The target is the dinitrogenase iron-molybdenum cofactor biosynthesis domain-containing protein from Sulfolobales.

Target sequence: MRIAIPVTNGYVEGPGEALKVQIYEVEGQEYKLIEEYENPALKAMAVRGAHMLKSAIDRGVNAVIVAEMGPPGLRLLQNYKIKAYLAEGLDVKTAIEKFIKGELPELIKPTHEEHHHHHHYY
Starting binder sequence: SAEQRRDLAQDREELRIHKRRLRNAQADLARMRSEGGATPAEIRRVQEMITASKNDILLYIELIIPLERALQ

This is the structural model for those sequences.
């Protein structure tokens, strides 16, 4: 199965804040990094986390591991029937190992309210 | 549901805002090219705003369509 993780300096972060997105292939107790790319959320003016999540959806992930989740991002994942798991404060290795063991809580509600930041352009 | 209707109204308002931003950015780029005098950095900034606006519009459409179907 494939999973996406927003990562900065080896730590799991929020999908709207991380510098990179990492895609892992997970088989049994083993996992392998198969792609790392710049987080498209960093170039978005709105719904930043949802932009990261859409990029992962387009890469065929079955789940995501995140440090936080806003309402638009969670709605997007639910539309695609993709599950999100919470790994606040964990490094990527620990987060994946806990995911494999079923020890990460599933996110069924957002962790915070929606943030509206608009760049006016006239 | 009431929550779905609120979400749809909010997403439609955001879509309207970002469509206006896209139109304004496209007009600015056309003016810069017609008049000359804009630096390459100024042109790149406007081009980046156009790309970002298009991507935001597409994402709001992804959020809106399932709500419209659910509320039919």
């Amino acid at each position: 199965m494939r999973i996406a993780i927003p990562v900065t300096n080896g730590y799991v972060e929020g999908p709207g804040e991380a510098l990179k997105v990492q895609i892992y292939e997970v088989e049994g107790q083993e996992y392998k990094l198969i792609e790392e790319y710049e987080n498209p959320a960093l170039k978005a003016m709105a719904v930043r986390g949802a932009h990261m999540l859409k990029s992962a959806i387009d890469r065929g992930v079955n789940a995501v591991i995140v440090a936080e989740m806003g309402p638009p991002g969670l709605r997007l994942l639910q539309n695609y029937k993709i599950k999100a798991y919470l790994a606040e404060g964990l490094d990527v290795k620990t987060a994946i190992e806990k995911f494999i063991k079923g020890e990460l809580p599933e996110l069924i509600k957002p962790t915070h309210e929606e943030h509206h930041h608009h760049h006016h352009y006239y | 549901s009431a929550e779905q209707r609120r979400d749809l109204a909010q997403d439609r308002e955001e879509l309207r805002i970002h469509k206006r931003r896209l139109r304004n950015a496209q007009a600015d780029l056309a003016r810069m090219r017609s008049e000359g005098g804009a630096t390459p950095a100024e042109i790149r900034r406007v081009q980046e705003m156009i790309t970002a606006s298009k991507n935001d519009i597409l994402l709001y459409i992804e959020l809106i369509i399932p709500l419209e179907r659910a509320l039919q």

Every complex described here is a computer model, and how well each design should bind was computed from those models, not measured.

The first step took the starting design as the template and made three replacements, Q10N + I17H + Y60N. The modelled interaction got weaker, so the template stayed as it was. Q10 and I17, on the binder's first helix, had only grazed the target's tail at E114 and H118, and their successors held no lasting contact. On the second helix, Y60 had rested on V47 in a target loop, and N60 lost that contact. R21 and M49 both gained contact with the target's M45, which evidently did not compensate. Losing the tyrosine ring was the clearest change, but three replacements share the result.

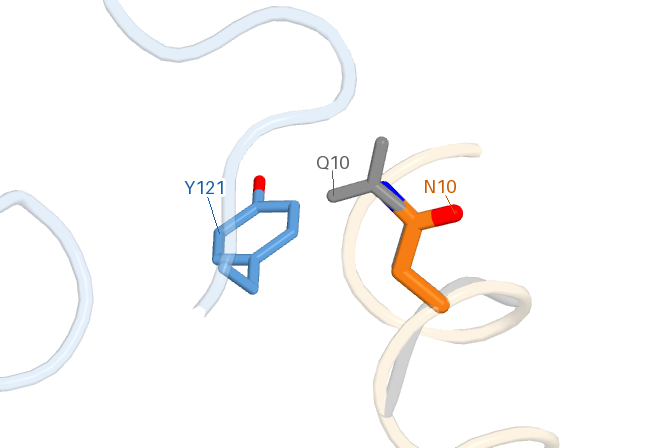
Close-up of Q10N, with the old side chain in gray, the new one in orange and target residue Y121 in blue, the old binder being laid onto the new pose. Dashes in these pictures mark polar contacts in a single prediction; only those that persist from model to model count as bonds in the text.

The next step combined E14D + A52I + L67M, and again the modelled interaction weakened; none of the three was kept. In the template, E14 hydrogen-bonded to H116 and H118 in the target's tail, A52 sat against M45, and L67 lightly touched R75. The model of the variant was too uncertain for its new contacts to be read. One possible reason is size: isoleucine is much bulkier than alanine and may crowd M45.

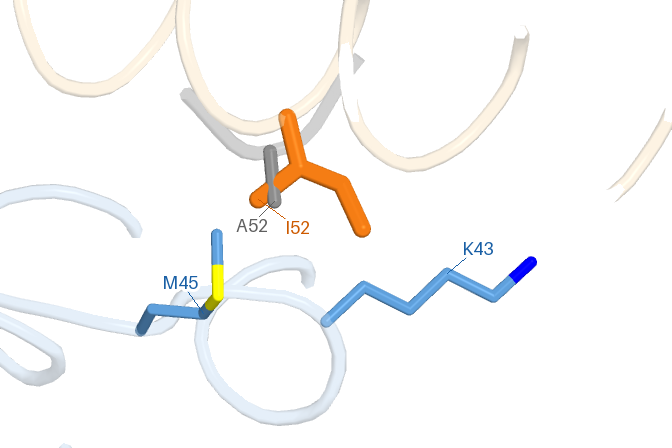
Close-up of A52I, with target residues K43 and M45.

E13R + Y60N followed, on the same template. The predicted outcome was a weaker interaction, and the pair was dropped. E13 had no lasting contact to lose, so the only known contact at stake was that of Y60 with V47. The variant's binding pose could not be trusted, which leaves the cause open.

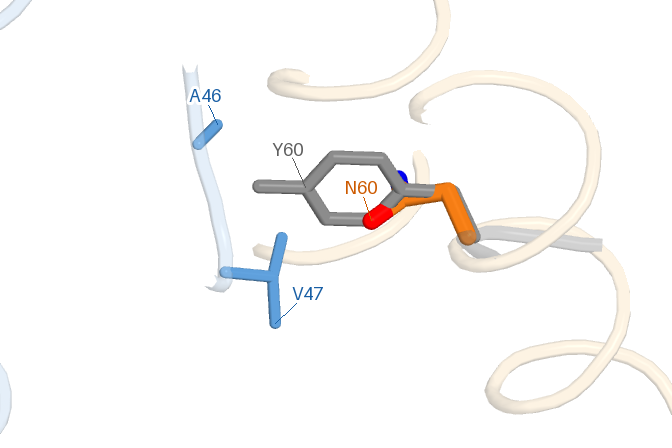
Close-up of Y60N, with target residues A46 and V47.

In the following step, H18Y + E62R, the modelled interaction also became weaker, and the template was retained. H18 had only brushed A46. E62, on the second helix, did more: it lay against K54 and hydrogen-bonded to Y80. No reliable pose emerged for the variant, but arginine would bring a positive charge towards the positively charged K54, a likely source of repulsion.

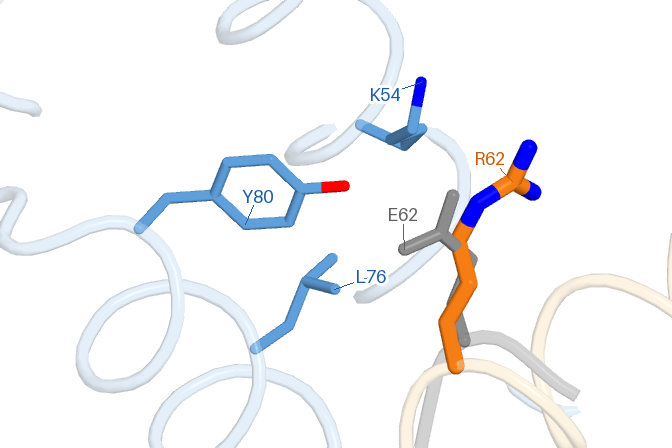
Close-up of E62R, with target residues K54, L76 and Y80.

Q10N + E13R + I17H, all on the first helix, left the modelled interaction essentially unchanged, and the template was not updated. N10 exchanged a slight touch on E114 for one on H116, R13 was as free of the target as E13 had been, and H17 settled against H118. These are small shifts at the edge of the interface, consistent with a small effect.

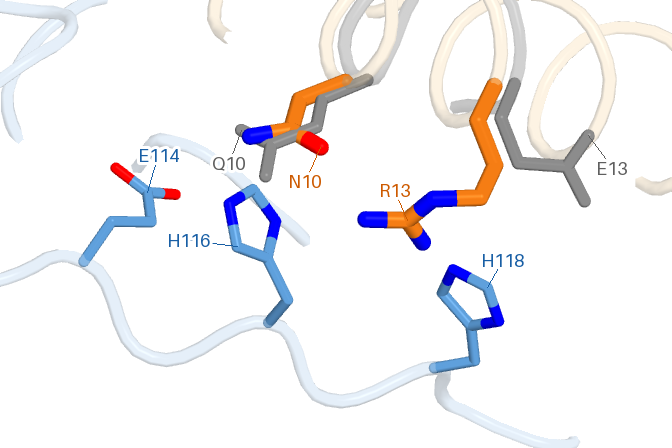
Close-up of Q10N and E13R, with target residues E114, H116 and H118.

I17H + I65E came next, and here too the modelled interaction stayed about the same, so neither was carried forward. H17 now grazed Y122 in place of H118. Position 65 had no lasting contact as isoleucine or as glutamate, which probably explains why so large a change in polarity was tolerated. R21 and M49 both moved onto M45.

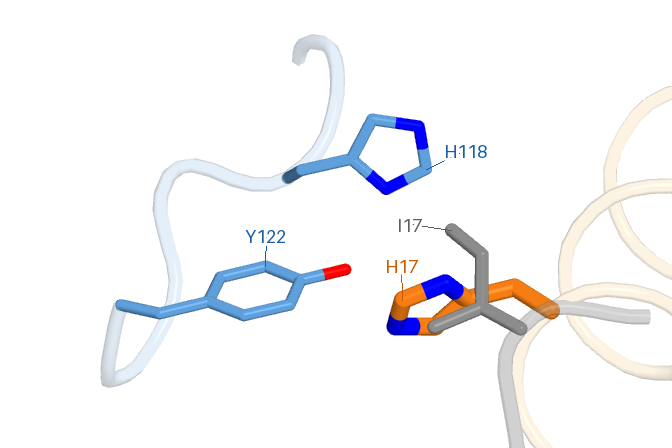
Close-up of I17H, with target residues H118 and Y122.

The step after that paired M49E + L67I. Its modelled interaction was weaker than the template's, and the replacements were discarded. M49 had packed against the ring of Y121, while L67 only skimmed R75. The new pose was not dependable, but a charged glutamate is a poor substitute for a greasy methionine against an aromatic ring, and that may have contributed.

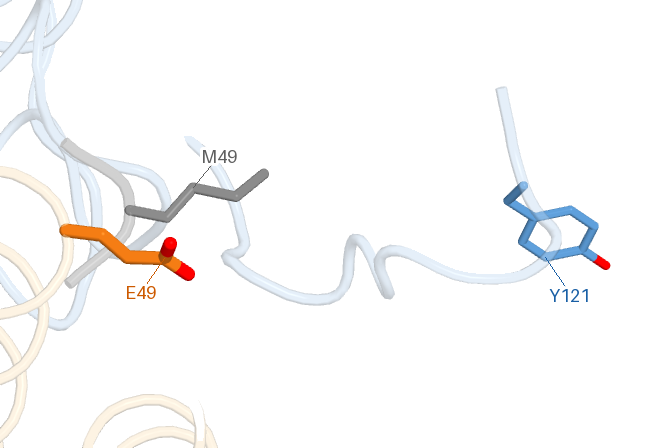
Close-up of M49E, with target residue Y121.

R20N + M49R + D56N weakened the modelled interaction as well, and the template stood. R20 had no lasting contact. M49 again gave up its place on Y121 to a charged side chain, and D56, which had rested on A46 and hydrogen-bonded to H51, lost its negative charge. With no trustworthy pose, the blame cannot be divided between these two positions.

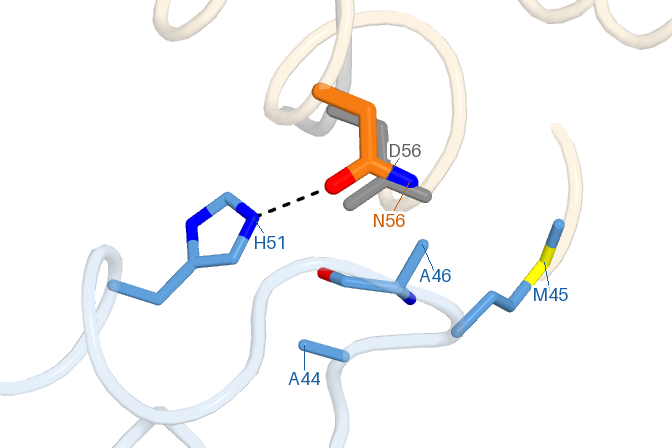
Close-up of D56N, with target residues A44, M45, A46 and H51.

With E3Q + E13R + S53T the modelled interaction got stronger, and all three replacements passed into a new template. The contacts say little about why. Positions 3 and 13 had no lasting contact before or after, and T53 touched M45 as lightly as S53 had. The one visible gain was elsewhere, where L59 now also lay against K54. Two of the changes removed negative charge from the first helix, but whether that mattered is unknown.

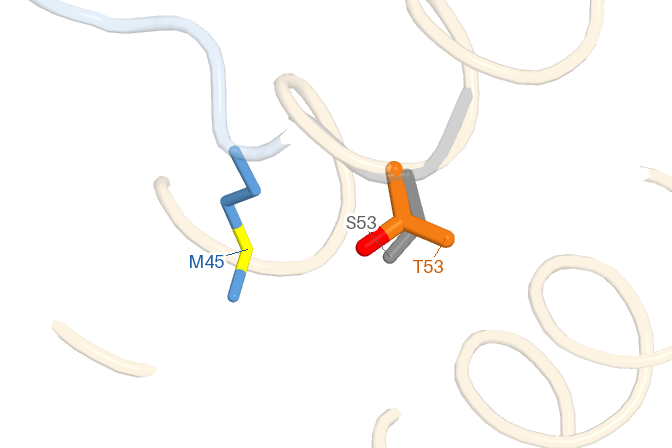
Close-up of S53T, with target residue M45.

Working from that design, the next step made D7Y + H18S. The modelled interaction strengthened again, and both replacements joined the template. D7 had sat against R75; Y7 kept that contact and added P71, perhaps because its larger aromatic side chain offers more surface to the proline. S18 lost the light touch on A46, while Y60 gained contact with that residue. Q10 gave up a hydrogen bond to H116. The two changes came together, so neither can claim the gain.

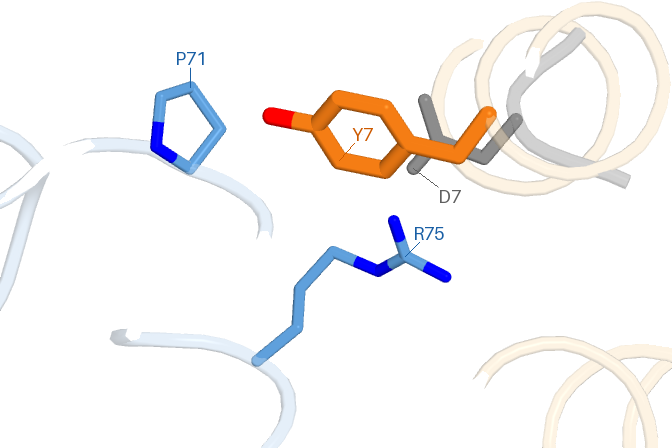
Close-up of D7Y, with target residues P71 and R75.

R13Q + P66T made the modelled interaction much weaker, and the template was left alone. Position 13 still had no lasting contact, and T66 stayed against N79 just as P66 had. The damage showed nearby on the second helix: L63 lost both its packing on R75 and the hydrogen bond from its backbone to that residue, and L59 came off L76. New contacts from Y7 to E113 and from E62 to L76 did not make up for this. Proline restricts the backbone in a way threonine does not, so the helix end may have shifted.

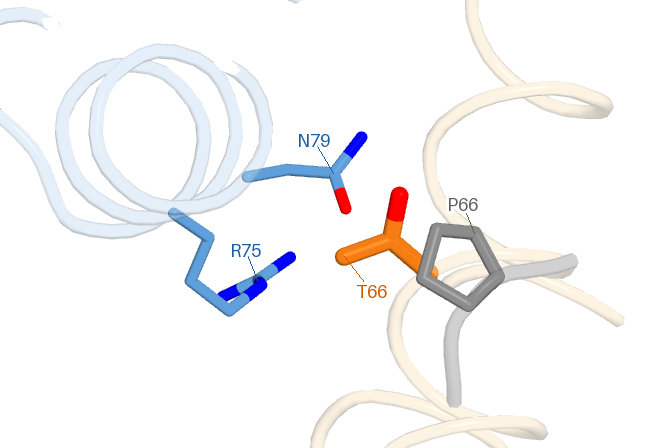
Close-up of P66T, with target residues R75 and N79.

I17H + Y60N then gave a stronger modelled interaction, and both were carried forward. Position 17 had no lasting contact with either residue. Y60 had packed on A46 and V47, whereas N60 only brushed V47; E14 meanwhile moved onto A46. Fewer contacts at position 60 do not explain a gain, especially as Y60N had been part of two weaker combinations. Those were built on the starting design, so the effect of this replacement seems to depend on its surroundings.

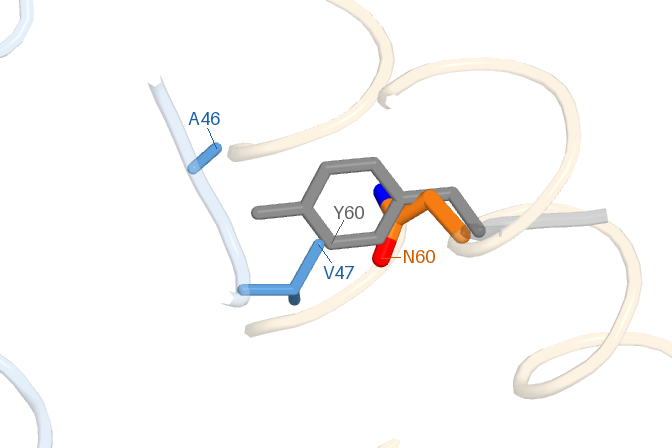
Close-up of Y60N in the later template, with target residues A46 and V47.

R5A + Y7D + Q10N left the modelled interaction about where it was, and the template did not change. Position 5 had no lasting contact either way. D7 gave up P71 but formed a salt bridge with R75, so charge attraction may have offset the lost ring contact. N10 touched E114 and H116 lightly. P66 came away from N79 at no evident cost.

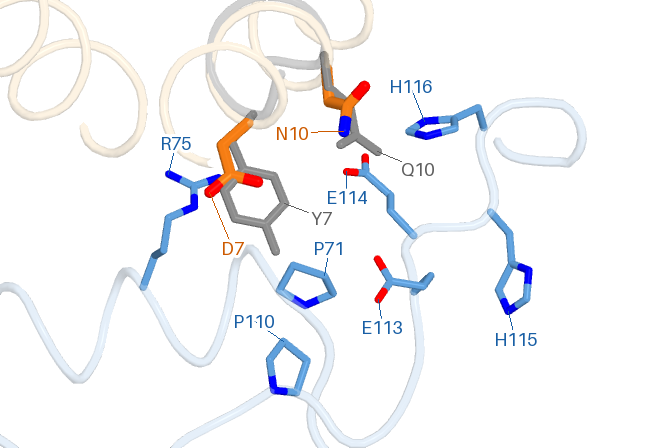
Close-up of Y7D and Q10N, with target residues P71, R75, P110, E113, E114, H115 and H116.

For R13S + R21K + L63A, the modelled interaction became much weaker, and the template was kept. R13 touched nothing lastingly, and R21 lay on M45, where lysine would at least preserve the positive charge. L63 packed on P72 and L76, with its backbone hydrogen-bonded to R75. Alanine is far smaller and would leave much of that greasy contact unfilled, a plausible cause, though the variant had no reliable pose and the three changes were not separated.

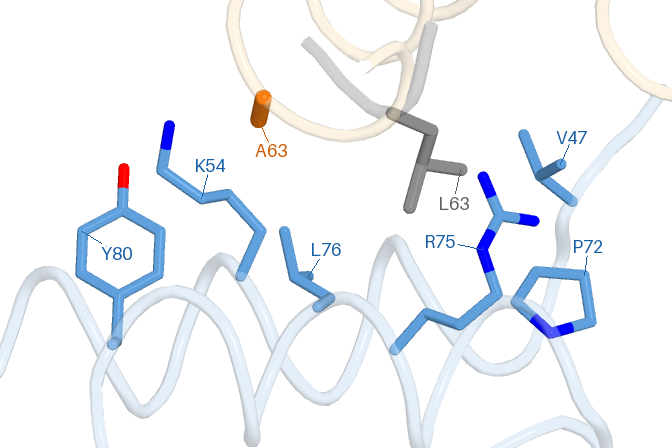
Close-up of L63A, laid onto the earlier design's pose, with target residues V47, K54, P72, R75, L76 and Y80.

D11A + E14P + E62Q also made the modelled interaction much weaker, and none was adopted. D11 had held a salt bridge with R75, E14 had lain on A46, and E62 had packed on K54, L76 and Y80 while forming a salt bridge with K54 and a hydrogen bond to Y80. Two charges were removed, and a proline was placed inside a helix, where it tends to disrupt the fold. Any of these could be responsible, and the pose was too uncertain to choose among them.

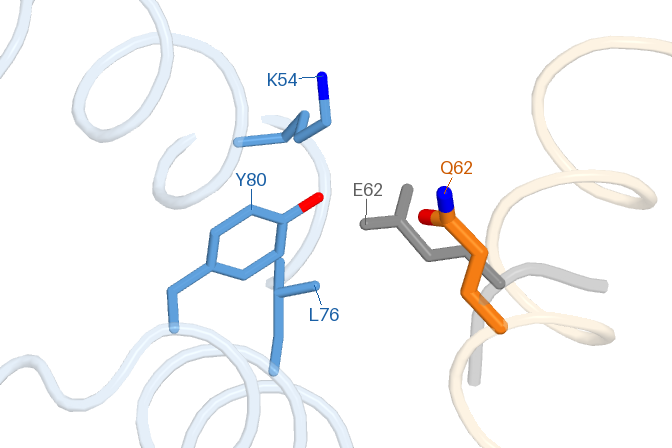
Close-up of E62Q, with target residues K54, L76 and Y80.

H17Y + R21Y weakened the modelled interaction, and the template remained in place. This happened despite added contact: Y17 packed on H119, and Y21 kept M45 while reaching Y122. M49, however, came off M45. The new contacts were all with the target's tail, and the contacts alone do not account for the loss.

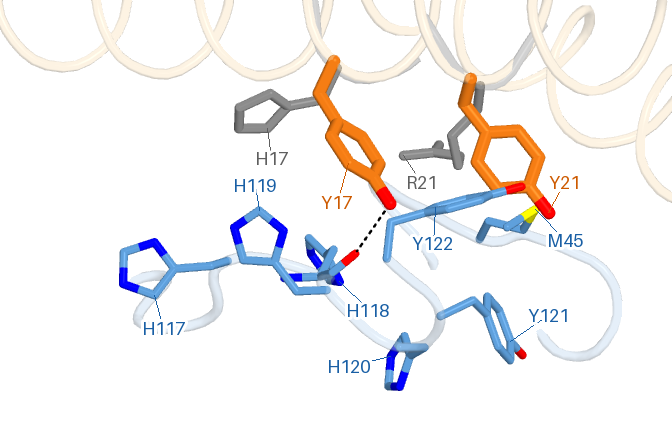
Close-up of R21Y and H17Y, with target residues M45, H117, H118, H119, H120, Y121 and Y122.

L59D + L67S produced a much weaker modelled interaction and was rejected. L59 had packed on V47, A50, H51, K54 and L76, and L67 on R75. No dependable pose was found, but a charged aspartate is badly suited to the greasy surroundings of V47, A50 and L76, which probably explains part of the loss.

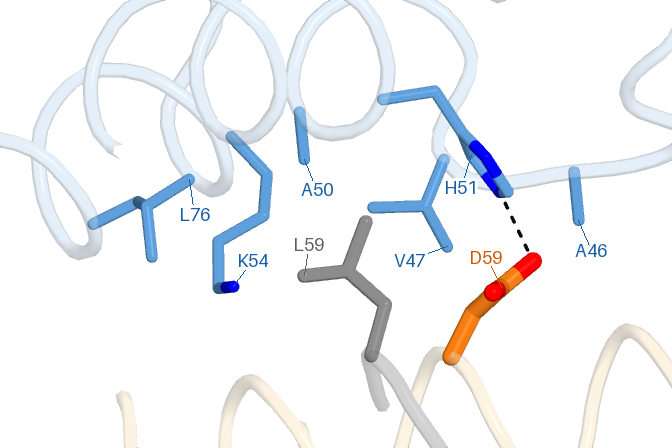
Close-up of L59D, with target residues A46, V47, A50, H51, K54 and L76.

E62D + P66F likewise left the modelled interaction much weaker, and the template was unchanged. D62 kept the hydrogen bond to Y80 but lost the salt bridge with K54 and all its packing, probably because aspartate is shorter than glutamate. F66 still rested on N79. Contacts from E14 to A46, M49 to M45 and L63 to P72 also disappeared, so the disturbance spread beyond the two edited positions.

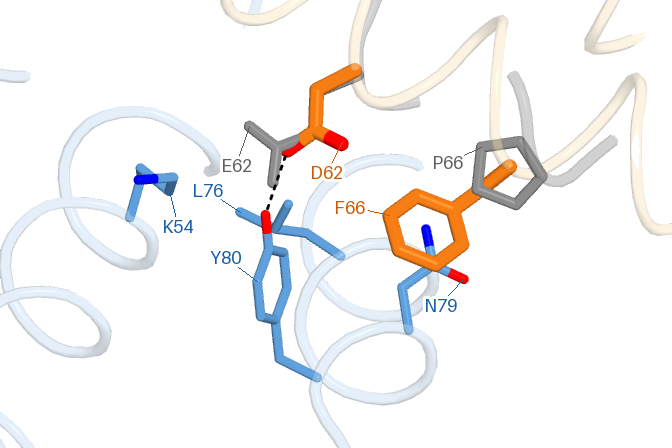
Close-up of E62D and P66F, with target residues K54, L76, N79 and Y80.

The best design overall was therefore the template set by I17H + Y60N. It differs from the start by E3Q + D7Y + E13R + I17H + H18S + S53T + Y60N, and its modelled interaction is much stronger than the starting design's.

Final binder sequence: SAQQRRYLAQDRRELRHSKRRLRNAQADLARMRSEGGATPAEIRRVQEMITATKNDILLNIELIIPLERALQ

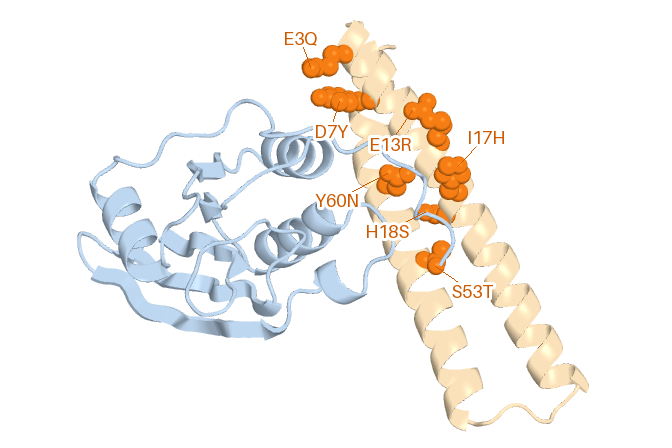
The whole final complex, with the target in pale blue, the binder in pale orange and the side chains that differ from the start as orange spheres.

For this target, the predictions favor a binder whose second helix carries a greasy core. L59 fills the space around V47, A50 and L76, and L63 covers P72 and L76; both should stay large and nonpolar. M49 is best left greasy too, since both charged substitutes appeared in weaker combinations. L67, against R75, was never replaced without loss, though always alongside other changes.

Around that core, the predictions favor acids facing the target's basic residues: D11 towards R75, E62 towards K54, and D56 beside H51, where its side chain also hydrogen-bonds to the backbone of M45 and A46. At position 62 both charge and length seem to count, because arginine, glutamine and aspartate all came with losses. Each of these was tested only in company, so the evidence is suggestive.

P66 also looks worth keeping: threonine and phenylalanine each appeared in a much weaker pair, even though contact with N79 survived. Position 52 probably needs a small residue near M45. Position 7 accepts tyrosine or aspartate, and position 60 can be asparagine in the final setting. Positions 10 and 65 tolerated change, and E13R was accepted, so these offer room for adjustment.

What to avoid is acid in the greasy core, positive charge facing K54, and proline within the first helix. Extra contact with the histidine-rich tail is also a poor goal: it did not bring a stronger prediction, and the run of six histidines looks like a purification tag rather than part of the natural protein.